Mutating a minibinder against an ImmA/IrrE family metallo-endopeptidase

The target was an ImmA/IrrE family metallo-endopeptidase from Verrucomicrobiota, possibly a single domain of a larger protein. Its site was a mostly helical surface where aromatic and aliphatic side chains lay among charged ones, and the binder was a helical protein of 77 residues. Every structure described here, and every gain, loss or lack of change, was calculated rather than measured.

Target sequence: MVTLDKSYVSPVPTNWTQQSVQDFAETTAAKLGYQPGGDIEHVVRLLGGMVTDEHWDSPSATGYIEVRDSRDFTINLSPLASGTRRRFTTAHELGHYILHTHMGKLHPVRITREGSNRLEWEANWFAAGFLMPTAEFKRLVKEGRNDAELAFHFDVSMSAVEIRRTVLG

Starting binder: MSDEEIVEALREAAEAFAKGKPGALDAMITVLEKVNERFEDNPEVRDALWSIQPFHQSRSQIVEKILKLAEAIEEAL

Predicted structure:
Amino acid sequence: MVTLDKSYVSPVPTNWTQQSVQDFAETTAAKLGYQPGGDIEHVVRLLGGMVTDEHWDSPSATGYIEVRDSRDFTINLSPLASGTRRRFTTAHELGHYILHTHMGKLHPVRITREGSNRLEWEANWFAAGFLMPTAEFKRLVKEGRNDAELAFHFDVSMSAVEIRRTVLG
Amino acid sequence: MSDEEIVEALREAAEAFAKGKPGALDAMITVLEKVNERFEDNPEVRDALWSIQPFHQSRSQIVEKILKLAEAIEEAL
């Protein structure tokens, strides 16, 4: 009967431009030692978090983050997510931790992927910049790599590559 | 912005995105944010909005879902 309905703090979007979020994400990835196609779950652990593919709250959410304290957070993914979708969703939730909770200074926070709001778009921009840095993307395009080769290099979906190419245009 | 103008902006955003125009994604985000604010209490519009997953869907899927969102809004008018 009594369910502990924790009082979560509501984060606010940075309201930075798409370019600013992506540039920040690229810088952040470099500072954390993330290389394209690398082990993003290692980055999560380095920051004190964990990734789990058990869905505790299973409605329509494909993933969510719960931040309990600085260096104490969990990224929850759909158990059906694998490969490139798992990577992108993990980077998306890292965006919430880094941008929207300020590395856990804002807590307790729980963010689900419901609706198309500014927070979610900022996290998408973060994920794209984190996983597919501009200079590396443009270098490979200049070398003649096609979308399949780019997707393999960054270990992301063809859809993510297509959108990144549109953005960097 | 009227509800009719929102529908028109969604269709324009879908067309720009389908053509791969620079800035189309940003324009799409702007319109989707207005939809979210205006139709928060309409579950059919919200479901259509939630179906749009741009980094997990092909360009043609995203266009189709934006157009379905526009239809859901038109039916709410």

Initially, the binder's Leu25 and Ile29, on helix 2, rested against the target's Trp121. Phe55, in the loop after helix 3, sat in a pocket formed by the target's Phe88, Asn124, Ala128, Ala160 and Ile163. Each variant was made from, and compared with, the best design so far, called the template.

1. F17S+R59S caused a large decrease in predicted affinity. Arg59, on helix 4, had formed a salt bridge with the target's Glu162 and a hydrogen bond with Thr166, while Phe17, on helix 1, had only grazed the target's Ile163. The variant could not be placed reliably. Serine may have been too short to replace either residue, and the starting design remained the template.

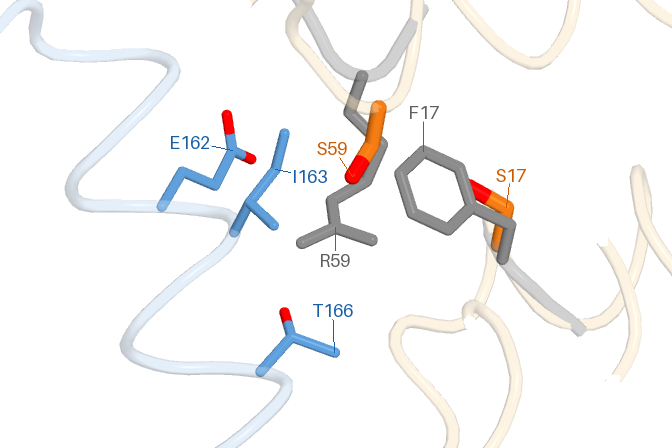
F17S and R59S laid onto the earlier pose near the target's Glu162, Ile163 and Thr166, with old side chains in gray, new ones in orange and target residues in blue. Only one of the repeated predictions is pictured each time, with dashes for its possible hydrogen bonds; a bond that most other predictions lack is treated as absent in the text.

2. I29V+Q57F left predicted affinity about the same. Valine, one carbon smaller than isoleucine, still reached the target's Trp121 and Trp125, and the binder's Leu32 gained contact with Trp121. Phe57 only brushed the target's Ser159 and Ile163, whereas Gln57 had made a backbone hydrogen bond to Ser159. Small gains and losses may have cancelled, and neither mutation was kept.

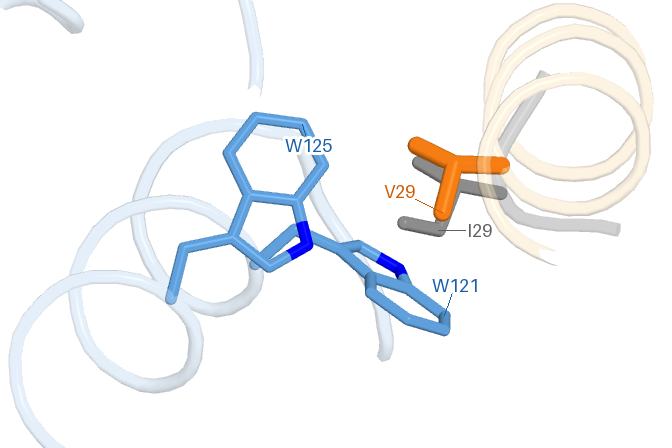
I29V beside the target's Trp121 and Trp125.

3. With W50S+R59L, the design was expected to be a much weaker binder, and it was set aside. Trp50, on helix 3, had lain against the target's loop at Glu114 and Gly115. Serine offers little of that surface, and leucine cannot reproduce the salt bridge to the target's Glu162. Either loss could have mattered, but no dependable model of the complex emerged.

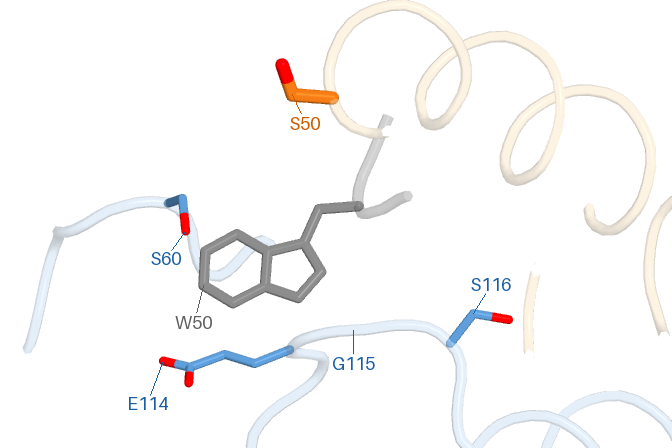
W50S laid onto the earlier pose near the target's Glu114, Gly115 and Ser116.

4. F17L+F55H gave a poorer predicted binder, so the template stayed. Its position on the target was uncertain. Histidine is smaller and more polar than phenylalanine and plausibly suited the largely nonpolar pocket between the target's Phe88 and Ile163 less well, although the change at position 17 may also have contributed.

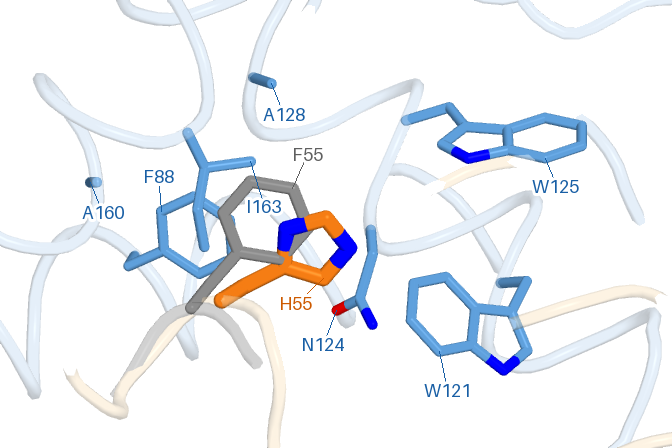
F55H laid onto the earlier pose among the target's Phe88, Asn124, Ala128, Ala160 and Ile163.

5. F55Y+R59F increased predicted affinity greatly. Tyr55 kept the pocket contacts and added a backbone hydrogen bond to the target's Ser157. Phe59 gave up arginine's salt bridge and hydrogen bond, lying instead against the target's Glu162 and Ile163. Elsewhere, the binder's Asp26 and Gln53 gained hydrogen bonds to the target's Gln18 and Arg85, respectively. The two rings may have seated the binder more snugly, though their contributions could not be separated. This variant became the template.

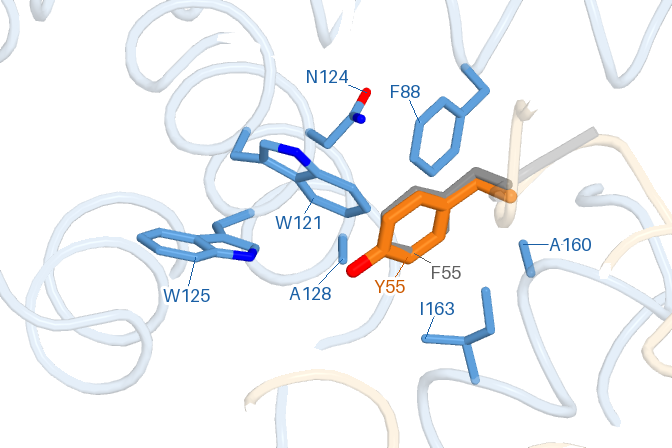
F55Y among the target's Phe88, Asn124, Ala128, Ala160 and Ile163.

6. Predicted affinity fell sharply with I29V+E33Y+Y55F, which yielded no trustworthy placement and was dropped. Tyrosine at position 33, on helix 2, removed the charge that Glu33 had paired with the target's Arg118, while Y55F took the hydroxyl off the pocket residue. Val29 had been tolerated in variant 2, so the other two mutations seemed likelier causes.

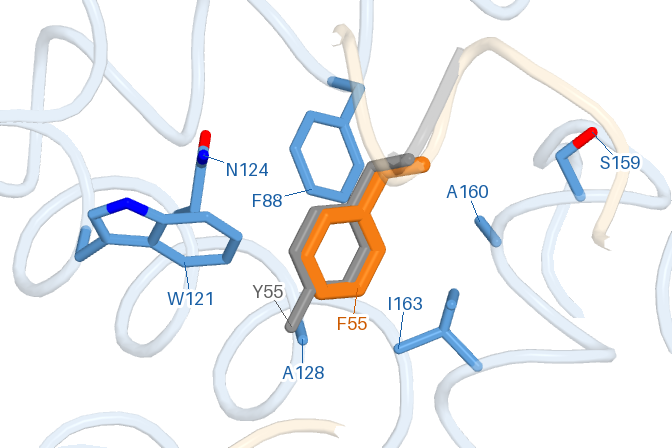
Y55F near the target's Phe88, Asn124, Ala160 and Ile163.

7. D26N+F59H was expected to be a weaker binder than the template and was not retained. Asn26, on helix 2, lost the hydrogen bond to the target's Gln18 and hardly met it. His59 stayed against the target's Glu162 but no longer reached Ile163. Both a polar and a nonpolar contact were gone, and either could explain the decline.

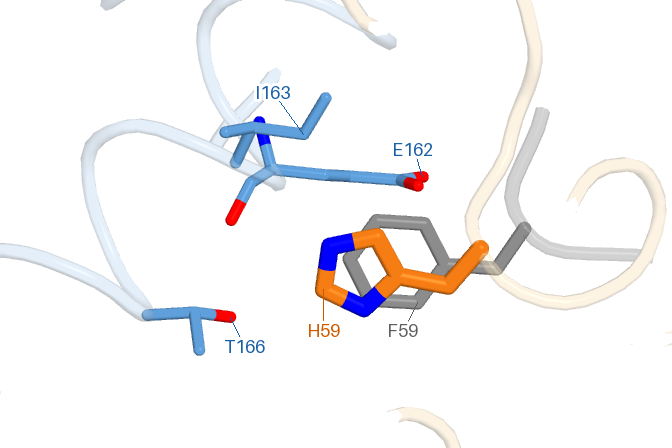
F59H beside the target's Glu162, Ile163 and Thr166.

8. P22G+L25F+D26L decreased predicted affinity, leaving the template in place. Phe25 touched the target's Ile163 as well as Trp121, but Leu26 could not hydrogen-bond to the target's Gln18, and the bond from the binder's Gln53 to the target's Arg85 also disappeared. Gly22 lost proline's faint contact with the target's Thr166 and may have loosened the loop before helix 2. The extra nonpolar contact apparently did not compensate.

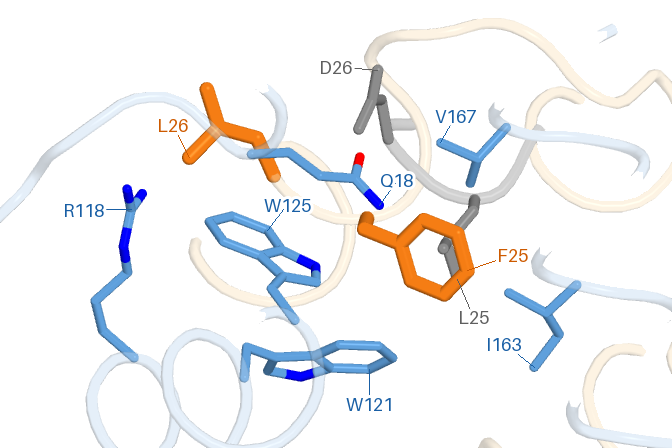
L25F and D26L near the target's Gln18, Trp121, Trp125 and Ile163.

9. K21I+W50Y produced a far poorer predicted binder and was discarded. Lys21, in the loop after helix 1, had been only marginally in contact with the target's Thr166, while Trp50 had rested on the target's Gly115. Such modest contacts hardly explain why the variant had no reliable placement. Tryptophan's larger ring may have mattered, perhaps also to the binder's own fold.

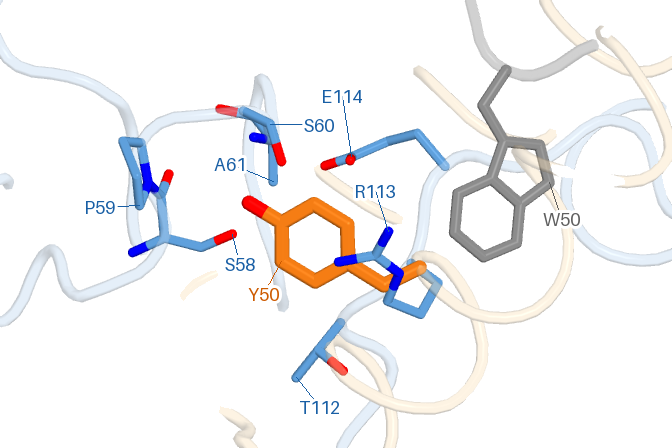
W50Y laid onto the earlier pose near the target's Ser60, Arg113 and Glu114.

10. For L49A+Y55K+F59Y, predicted affinity dropped steeply, and the template was unchanged. The binding geometry was uncertain, but Lys55 would have brought a charge to the pocket beside the target's Phe88, where burying it is likely to be costly. Ala49 shortened the helix 3 side chain that had met the target's Ser116, and Tyr59 added a hydroxyl to the ring beside the target's Ile163. The lysine was the most obvious suspect, though it was not tested alone.

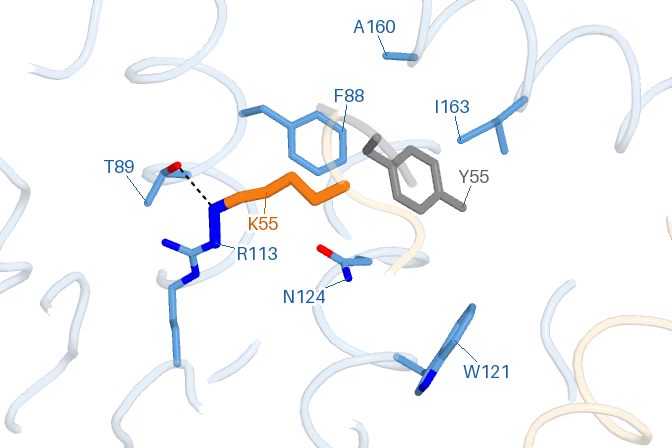
Y55K near the target's Phe88, Trp121, Asn124 and Ile163.

11. L25V+E33H made a poorer predicted binder and was not carried forward. Val25 left the target's Trp121 for Ile163 and Val167. His33 still touched the target's Arg118 but formed no salt bridge, and the binder's Asp26 lost its hydrogen bond to the target's Gln18. Helix 2 thus seemed less well anchored at both ends.

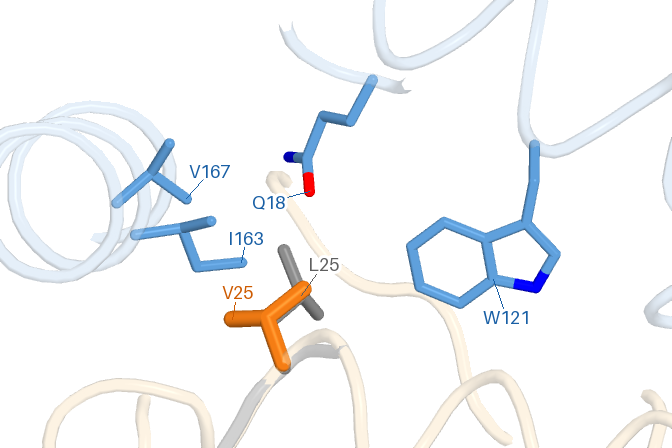
L25V among the target's Gln18, Trp121, Ile163 and Val167.

12. Q53Y+H56Y, on either side of the pocket residue, was expected to be a much weaker binder and was rejected. Tyr53 exchanged a hydrogen bond to the target's Arg85 for contact with Thr62. Tyr56 kept histidine's contacts with the target's Arg85 and Phe88 and added a hydrogen bond to Thr89. These changes do not account for so large a decrease, although two bulkier rings might have strained the loop.

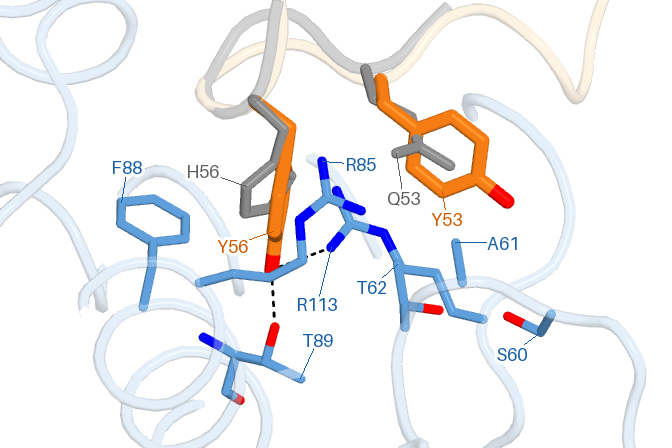
Q53Y and H56Y near the target's Thr62, Arg85, Phe88 and Thr89.

13. G23K+L25Q increased predicted affinity. Like the glycine before it, Lys23 made no lasting contact with the target. Gln25 preserved leucine's contact with the target's Trp121 while also touching and hydrogen-bonding to Gln18 and Trp125. The binder's Asp26 shifted to the backbone of the target's Gln18 and met Thr17, while the binder's Leu49 and Gln53 lost their contacts with Ser116 and Arg85. Glutamine, able to lie along a ring and offer an amide, probably suited this partly polar spot, though an indirect effect of Lys23 remained possible. Both mutations entered the template.

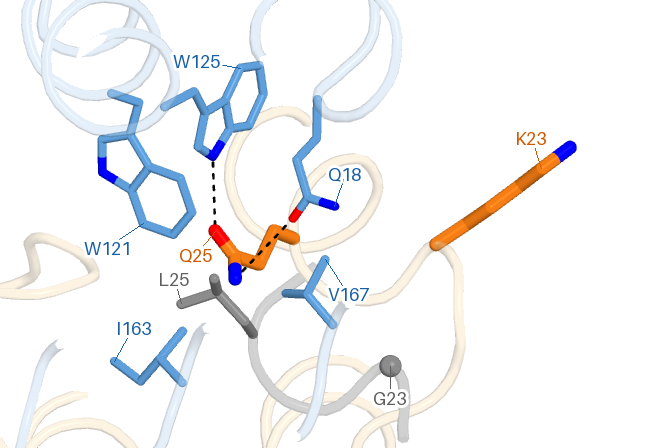
G23K and L25Q, shown with the target's Gln18, Trp121 and Trp125.

14. I29V+T30D+E33D gave a better predicted binder and became the template. Thr30 had made no stable contact, but Asp30 formed a salt bridge with the target's Arg118, and Asp33 maintained the one made by glutamate. Val29 stayed against the target's Arg118, Trp121 and Trp125 but left Asn117. The binder's His56 gained a hydrogen bond to the target's Arg85, while the binder's Ile52 and Gln53 lost hydrogen bonds. Flanking Arg118 with carboxylates about a helical turn apart was a plausible source of the gain.

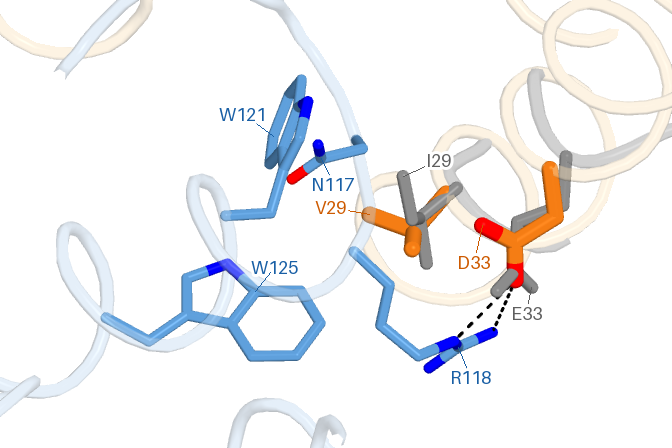
I29V and E33D beside the target's Asn117, Arg118, Trp121 and Trp125.

15. Predicted affinity was essentially unchanged by D26N+Q57T+F59R, so the template was retained. Asn26 kept the hydrogen bond to the backbone of the target's Gln18, and Thr57, like glutamine, only skimmed the target's Ser159 and Ile163. Arg59 preserved a backbone hydrogen bond to the target's Glu162 and contact with Thr166, but lost Ile163. Phenylalanine therefore appeared dispensable in this setting, although contacts gained elsewhere may have masked a cost.

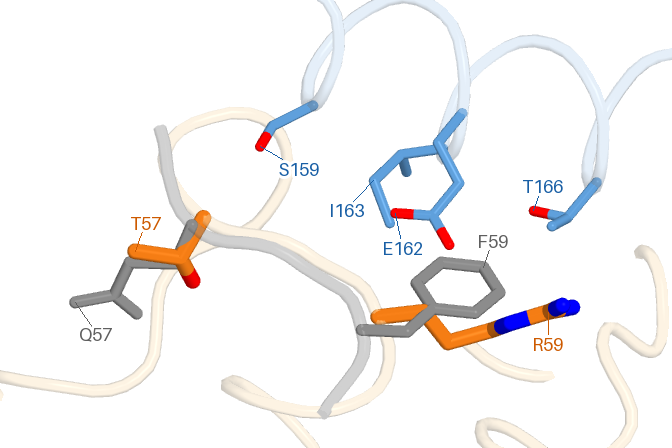
Q57T and F59R near the target's Ser159, Glu162, Ile163 and Thr166.

The best design was variant 14, which carried G23K+L25Q+I29V+T30D+E33D+F55Y+R59F. It was expected to be a much stronger binder than the starting design, and its interface was modelled with confidence.

Final binder: MSDEEIVEALREAAEAFAKGKPKAQDAMVDVLDKVNERFEDNPEVRDALWSIQPYHQSFSQIVEKILKLAEAIEEAL

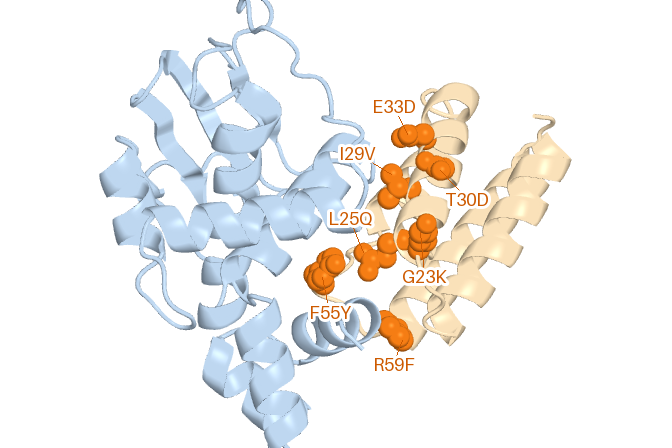
The final complex, with the target in pale blue, the binder in pale orange and side chains that differ from the start as orange spheres.

For this target, the predictions favored a large aromatic residue at binder position 55, filling the pocket between the target's Phe88 and Ile163. In the final model this was tyrosine, which also hydrogen-bonded to the target's Gln22. On helix 2, they favored covering the target's Trp121 and Trp125 with Gln25 and nonpolar side chains at 28, 29 and 32. They also favored a hydrogen-bonding residue at 26 for the target's Gln18, and acidic residues at 30 and 33 for its Arg118. Trp50 and His56 supported the interface from helix 3 and the following loop, and position 59 accepted phenylalanine or arginine near the target's Glu162 and Thr166.

The predictions argued against histidine or lysine at 55, losing the negative charge at 33, shrinking Trp50, and placing tyrosines at both 53 and 56. Because every variant combined mutations, these preferences are inferences rather than isolated effects.